# Side-chain requirements of a nanobody directed at UPF0102 protein J0B03_01075

A surface that mixes nonpolar side chains with charges and exposed backbone sets a binder two tasks: it must shield the nonpolar groups from water while leaving the polar groups with suitable partners. The site considered here, on the clostridial UPF0102 protein J0B03_01075, poses this problem across β-strands, a helix and the adjoining loops. The binder is a nanobody of 124 residues. All structures and outcomes below are computational predictions, and none has been confirmed by experiment.

Target sequence: MDRIKIGKAGEEEACGYLKNKGYTIVAQNFRCRHGEVDIVATQGEDLVFIEVKTRNNRNFGRPCEAVGWKKQRHIQKTAMFYLTKYGSVEMNVRFDVVEVEKEGIHHIENAFPYQMF

Starting nanobody: QVQLQESGGGLVQPGSSLRLSCAASGFGFKFFAMHWVRQAPGKGPEWVSSISPRPDDTNYATSVKGRFSISRDNPSKTLYLQMNSLRPEDSAVYYCAASPPIKDVRENGDFLYRGQGTQVTVSS

Co-folded model of the target and the binder:
Amino acid sequence: MDRIKIGKAGEEEACGYLKNKGYTIVAQNFRCRHGEVDIVATQGEDLVFIEVKTRNNRNFGRPCEAVGWKKQRHIQKTAMFYLTKYGSVEMNVRFDVVEVEKEGIHHIENAFPYQMF
Amino acid sequence: QVQLQESGGGLVQPGSSLRLSCAASGFGFKFFAMHWVRQAPGKGPEWVSSISPRPDDTNYATSVKGRFSISRDNPSKTLYLQMNSLRPEDSAVYYCAASPPIKDVRENGDFLYRGQGTQVTVSS
């Protein structure tokens, strides 16, 4: 429960930040059989898949890595599922990371490529 | 600055046709499922029809199936409702609405955006 409450608080803060920057939130906690992504949003002509990282405890990854390779692949597969079911191949897709920290939010646009190939 | 602006309502006789339009602006229209919802005086809102973003999937309330046709034009950011064989019970304010495509809005009416509506009155 505490992990869920802390993660949800971080996601809500990220959503507020994104809305203030002109994003429209399309989904939160979007899941399919291949993976999950924390936020799906739109900005202009872009469909943006966003992973939220929060500082929850002392188990930190390396400072230069926002999202590991395995997680990136799962998010990319989740985006493909979304496009297949709800979108089209002509849509511009972007992957972002939003880090929610005590001092504020660090938003990394285009954190990793859409191309899986 | 999000706007959904309905038009095309009016006063018509039973059996007539009307075409409603909804002009959208201020959001990424092509990413959203679009809906028509109607509300008659003294009643709760009633879902009428939905169309997917692509748009390859349409759904209709049983009360309008076969008589109404939903469509959209993504380049012009416009949603349409062709209403044929209108009946007095179709009289209502018709609202254009948008939702994330993954959300089932047919029962709870939890839309992200909703317009101000256009009045349709069908009477003899």

Residues are numbered sequentially along each chain, without an antibody numbering scheme. In the starting model, all three of the nanobody's complementarity-determining regions (CDRs) reach the target. CDR1 lies against the strands and the loop carrying target E45, CDR2 meets the end of the helix, and CDR3 spans strand residues and the helical Y86. Each trial makes one substitution in the working design, meaning the best design so far.

## 1. P101N

The P101N variant's affinity for the target is estimated to be far lower than that of the starting design. Binder P101, in CDR3, rests against target Y86, whereas the asparagine variant cannot be placed reliably on the target. Proline offers a nonpolar ring to the tyrosine and also restrains the loop, so a flexible, polar replacement may forfeit both advantages. Proline is retained.

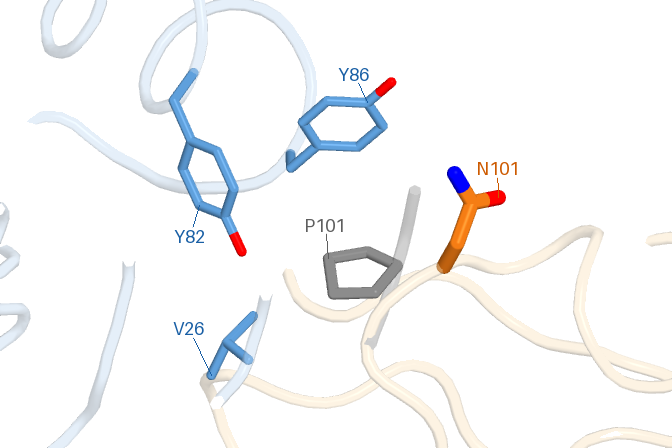
P101N laid onto the earlier design's pose, with the old side chain in gray, the new one in orange, and target V26, Y82 and Y86 in blue. Each close-up shows one of several predicted models, with close polar atoms joined by dashes; some don't hold up in repeat predictions, and the text doesn't count them.

## 2. F32V

The predicted effect of F32V is to reduce binding sharply. Binder F32, in CDR1, covers the target's strand residues T24 and V26; with valine, no dependable arrangement of the complex emerges. Valine is nonpolar too, but it is short and branches at the β-carbon, which may limit its reach or disturb the loop. The substitution is set aside.

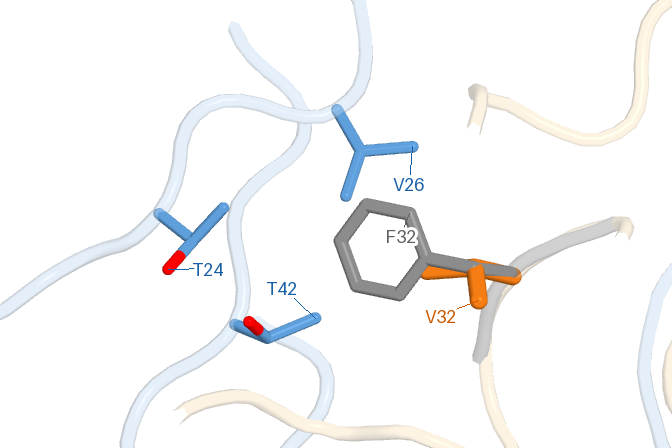
F32V superimposed on the earlier design's pose, beside target T24, V26 and T42.

## 3. G109L

Introducing G109L yields an improvement in predicted binding. Neither glycine nor leucine at this CDR3 position makes a persistent contact with the target. Elsewhere, binder P53 comes to rest against target Y86, while binder Y113 loses its hydrogen bond and packing with target T24. Leucine may act indirectly by narrowing the conformations open to CDR3, although the contacts do not establish a cause. G109L enters the working design.

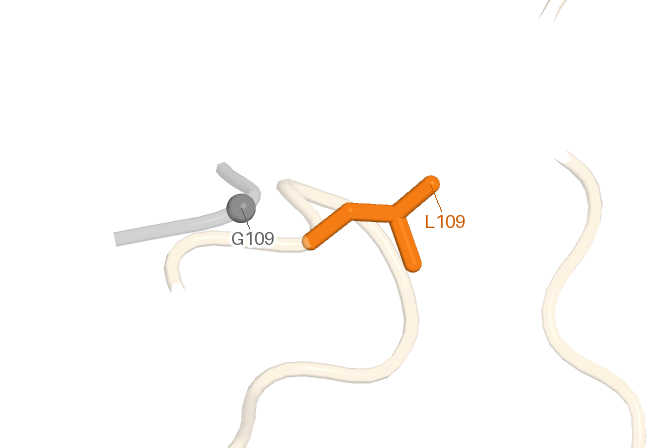
G109L, with no target residue near enough to be drawn.

## 4. F32D

The F32D variant is discarded, as it is predicted to bind far worse than the working design. The phenylalanine ring lies over target T24 and V26, and the model finds no trustworthy binding mode once aspartate replaces it. A carboxylate is costly to remove from water, and these uncharged neighbours probably offer little compensation.

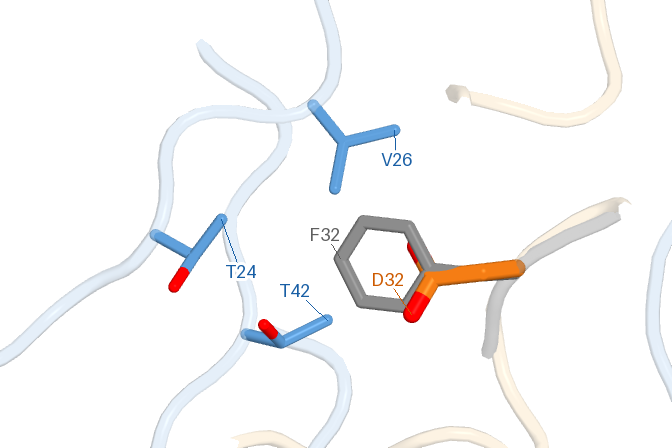
F32D beside target T24, V26 and T42.

## 5. I102L

Placed in the working design, I102L shifts computed binding very unfavorably. Binder I102, in CDR3, sits between strand and helix, against target A27, F30, Y82 and Y86. The leucine variant's position on the target is uncertain. Since the two side chains are isomers of similar hydrophobicity, the loss suggests that this site depends on shape, including where the chain branches. Isoleucine stays.

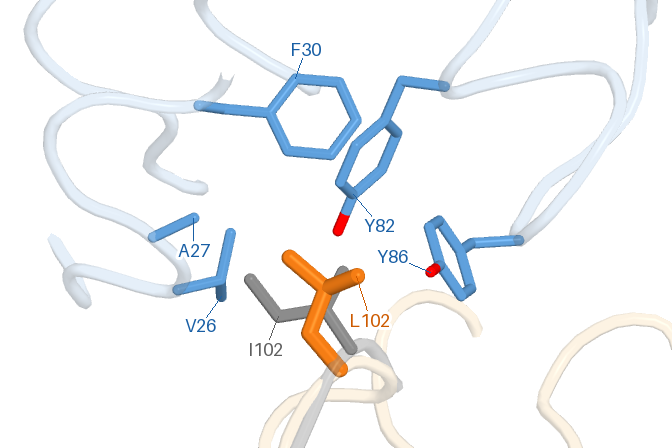
I102L among target V26, A27, F30, Y82 and Y86.

## 6. P53M

When the P53M variant is assessed, it is predicted to bind much less strongly than the working design. Binder P53, in CDR2, contacts target Y86; methionine keeps that contact and extends to target G87 and M91. The wider contact does not explain the loss, which may instead reflect a role for proline in shaping CDR2. The working design is unchanged.

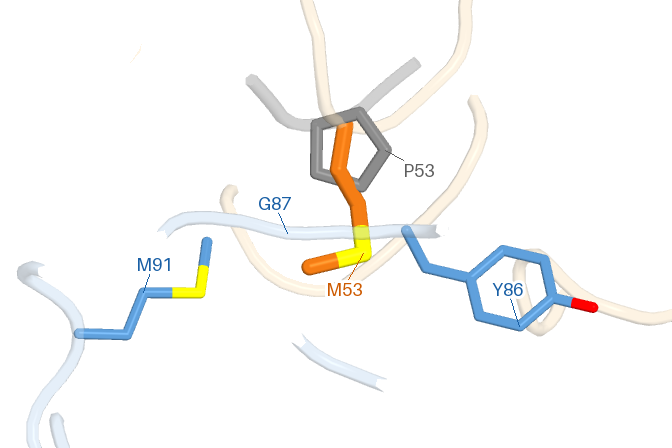
P53M next to target Y86, G87 and M91.

## 7. F32T

The affinity of the F32T variant is estimated to lie far below that of the working design. Phenylalanine's contact with target T24 and V26 gives way to a poorly defined complex. Threonine shares valine's short, β-branched shape and adds a hydroxyl, so it plausibly suffers the same geometric mismatch. It is not adopted.

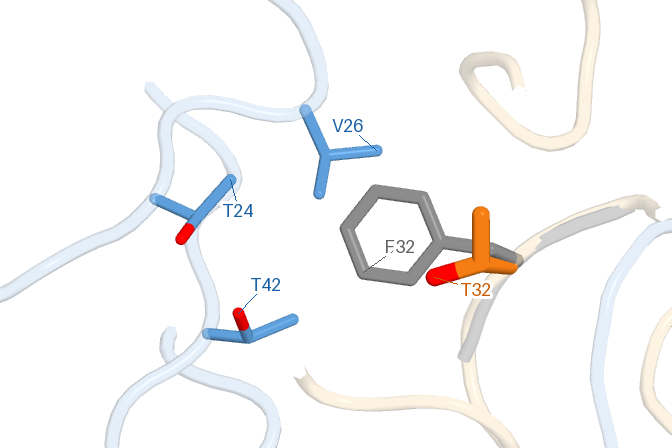
F32T laid onto the earlier design's pose, with target T24, V26 and T42.

## 8. G28Y

In essence, G28Y greatly reduces modelled binding. Binder G28, in CDR1, only grazes target G44, and the tyrosine variant has no reliable placement. A bulky ring may crowd this target loop, or CDR1 may need backbone angles that glycine adopts most easily. Glycine is kept.

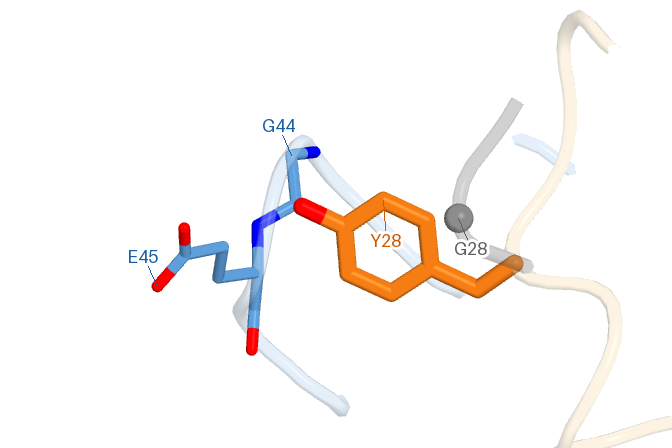
G28Y near target G44 and E45.

## 9. Y113V

Introducing Y113V brings a decline in predicted binding. Binder Y113, in CDR3, makes only a glancing contact with target T24 in the working design, and valine maintains no contact at all. Even a peripheral tyrosine thus appears to contribute, perhaps through its reach or its support of the loop. Tyrosine remains.

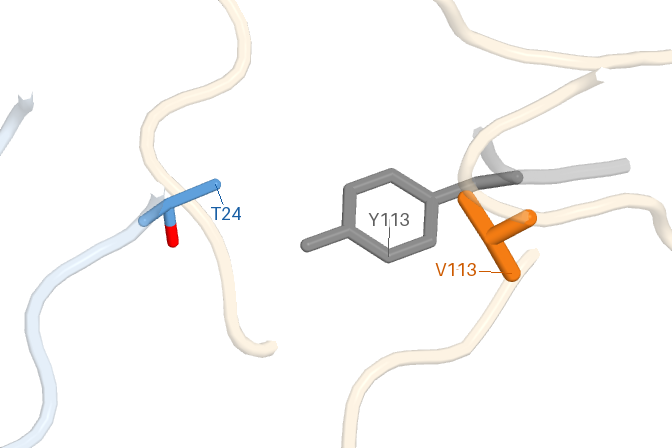
Y113V with target T24.

## 10. P53Y

The P53Y variant is dropped, with far weaker binding expected. Where proline lies against target Y86, tyrosine leaves the binding geometry unresolved. Together with P53M, this suggests that the position suits a compact residue that constrains the backbone, and that a larger side chain does not make up for its removal.

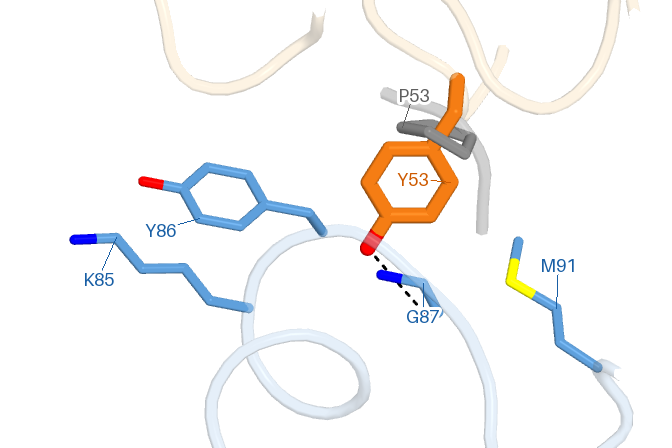
P53Y beside target K85, Y86, G87 and M91.

## 11. F32L

F32L, when placed in the working design, shifts predicted binding favorably. Phenylalanine covers target T24 and V26, whereas leucine merely brushes V26. At the same time, binder Y113 regains its hydrogen bond to target T24, and binder P53 loses its contact with target Y86.

Unlike valine and threonine, leucine is unbranched at the β-carbon, and unlike aspartate it is nonpolar. It may therefore preserve what phenylalanine gives the loop while leaving Y113 more room to approach the target. F32L is carried forward alongside G109L.

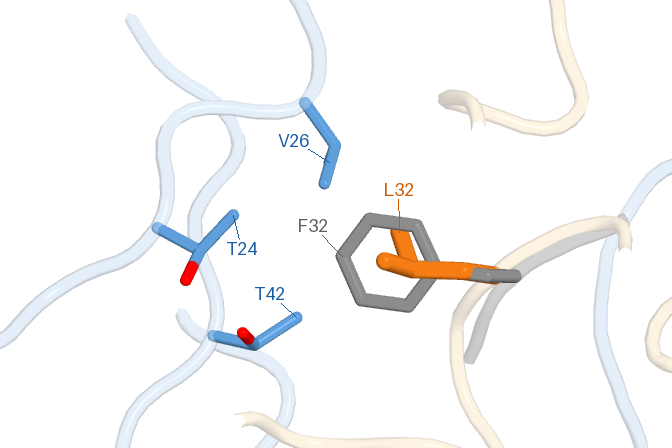
F32L with target T24, V26 and T42.

## 12. F31H

Assessed against the target, the F31H variant is predicted to bind far less strongly than the working design. Binder F31, in CDR1, nestles among target T42, E45, D46, L47 and M91. Histidine keeps these neighbours and adds a hydrogen bond to the E45 backbone. Target E45 also gains packing from binder K30 and a salt bridge from binder K77, while binder Y113 settles against target T24.

These added contacts do not account for the result. One interpretation is that burying a polar imidazole beside L47 and M91 costs more than the new interactions return. Phenylalanine is retained.

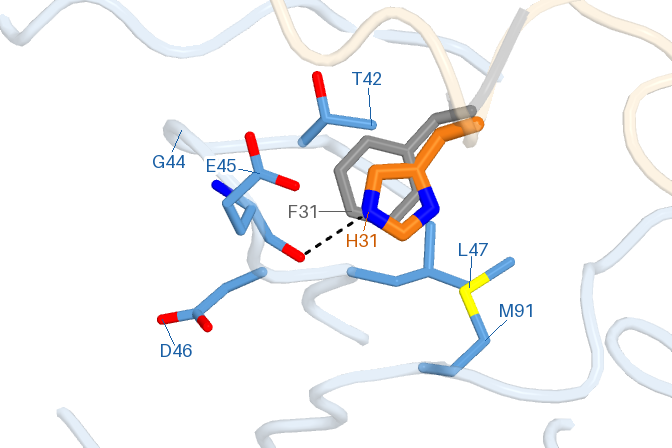
F31H among target T42, G44, E45, D46, L47 and M91.

## 13. I102R

The I102R variant's estimated affinity is much lower than that of the working design. Isoleucine now lies against target F30 and Y86, and the arginine variant cannot be positioned with confidence. A long, charged side chain is probably ill suited to an aromatic site that does not accommodate even leucine. The substitution is rejected.

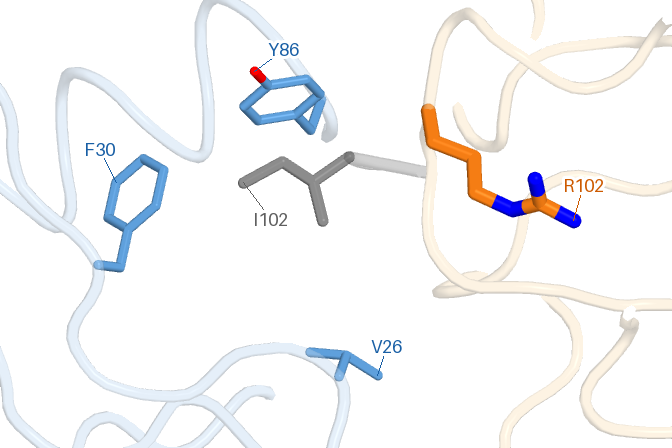
I102R overlaid on the earlier design's pose, near target V26, F30 and Y86.

## 14. K30L

The computed effect of K30L is to reduce binding. Binder K30, in CDR1, forms a salt bridge with target E45, which leucine exchanges for contact with target M91. The new nonpolar contact apparently does not repay the loss of the charge pair, and lysine stays.

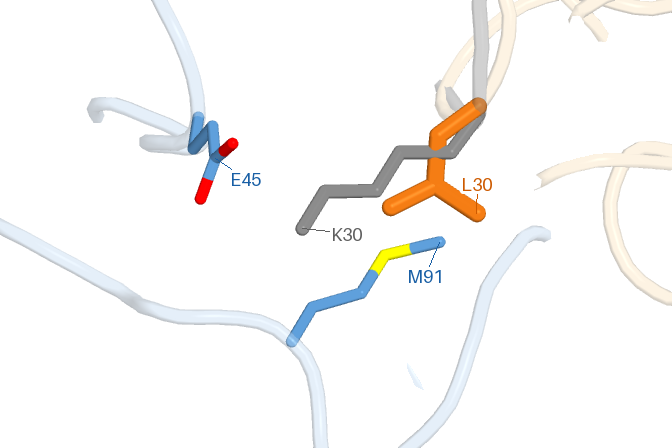
K30L with target E45 and M91.

## 15. K30Y

With K30Y comes a decline in expected binding. The salt bridge to target E45 disappears, and tyrosine only skims E45 and M91. Both an aliphatic and an aromatic replacement fall short, which points to positive charge as the useful property here. The working design keeps K30.

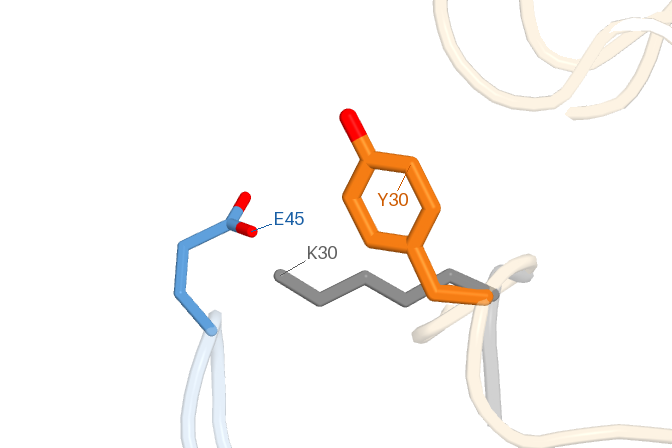
K30Y beside target E45.

## 16. D56G

The D56G variant is kept, as it is predicted to bind the target better. Neither residue at this CDR2 position is in sustained contact with the target, but the nearby binder R54 shifts its packing from target G87 to K85. Removing a negative charge or loosening the backbone may let the arginine lie more favorably along the helix. D56G joins F32L and G109L in the working design.

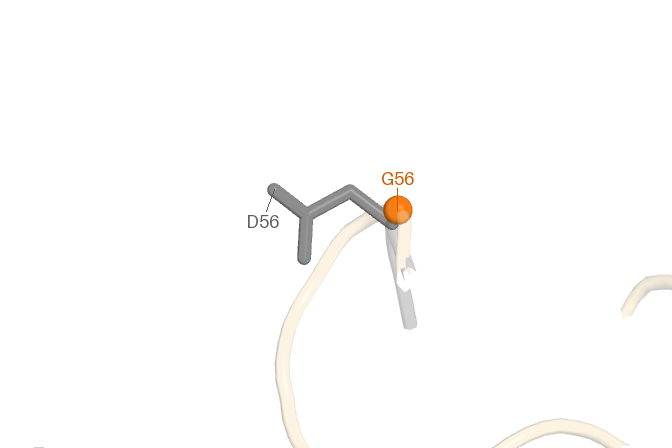
D56G, with no target residue close enough to appear.

## 17. R54N

In the working design, R54N shifts modelled binding unfavorably. Binder R54 donates a hydrogen bond to the backbone of target T84 and lies along K85 and Y86, whereas asparagine makes only marginal contact with target G87. The exposed carbonyls at a helix's C-terminal end suit a positively charged donor, and asparagine is neutral and probably too short to reach them. Arginine is retained.

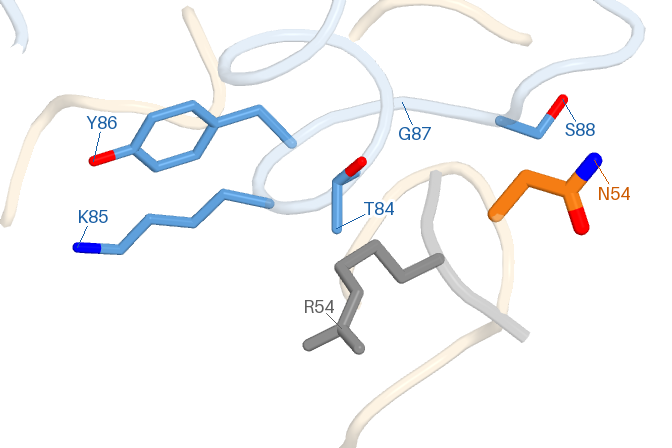
R54N alongside target T84, K85, Y86, G87 and S88.

## 18. Y113T

On assessment, the Y113T variant is predicted to bind much less strongly than the working design. Tyrosine forms a hydrogen bond with target T24, while the threonine variant yields no well-defined complex. Threonine also carries a hydroxyl, but presumably holds it too close to the backbone to serve the same role. Tyrosine is kept.

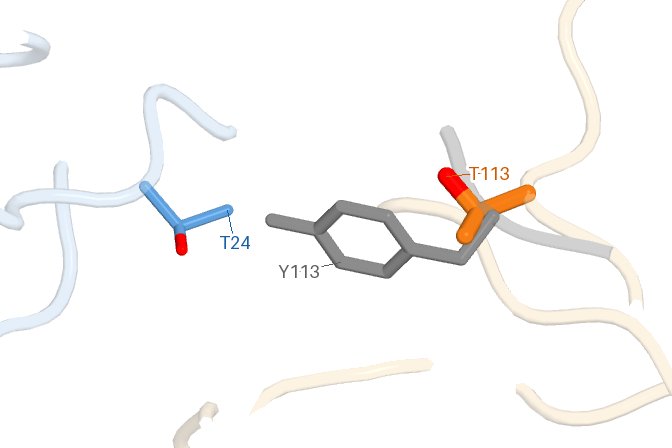
Y113T laid onto the earlier design's pose, with target T24.

## The resulting design and the preferences of the site

The best design overall combines F32L, D56G and G109L. It is predicted to bind far better than the starting nanobody, and its interface is modelled with confidence.

Final nanobody: QVQLQESGGGLVQPGSSLRLSCAASGFGFKFLAMHWVRQAPGKGPEWVSSISPRPGDTNYATSVKGRFSISRDNPSKTLYLQMNSLRPEDSAVYYCAASPPIKDVRENLDFLYRGQGTQVTVSS

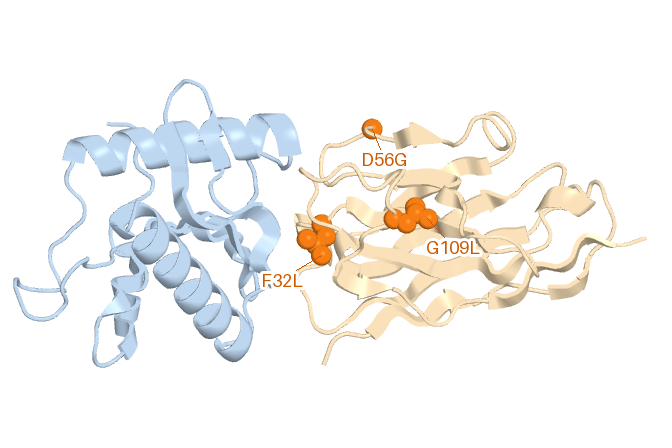
The whole final complex, with the target in pale blue, the binder in pale orange and the side chains that differ from the start as orange spheres.

None of the retained substitutions makes substantial contact with the target, so their benefit probably comes from adjusting the loops and residues that do. Conversely, P53M and F31H add contacts yet greatly weaken predicted binding.

For the nonpolar part of the interface, the predictions favor phenylalanine at binder position 31 against the target patch around L47 and M91, proline at 101 against target Y86, and isoleucine at 102 between target F30 and Y86. Binder P100 also covers target V26, although no substitution tests it. For the polar part, they favor side chains with reach: lysine at 30 for target E45, arginine at 54 for the backbone of target T84, and tyrosine at 113 for target T24.

In the supporting binder positions, the predictions favor glycine at 28 and 56, proline at 53, and leucine at 32 and 109. They argue against added bulk at 28 or 53, short β-branched or acidic residues at 32, loss of the charge at 30, shorter side chains at 54 or 113, polar replacements at 31, 101 or 102, and even a change of branching at 102.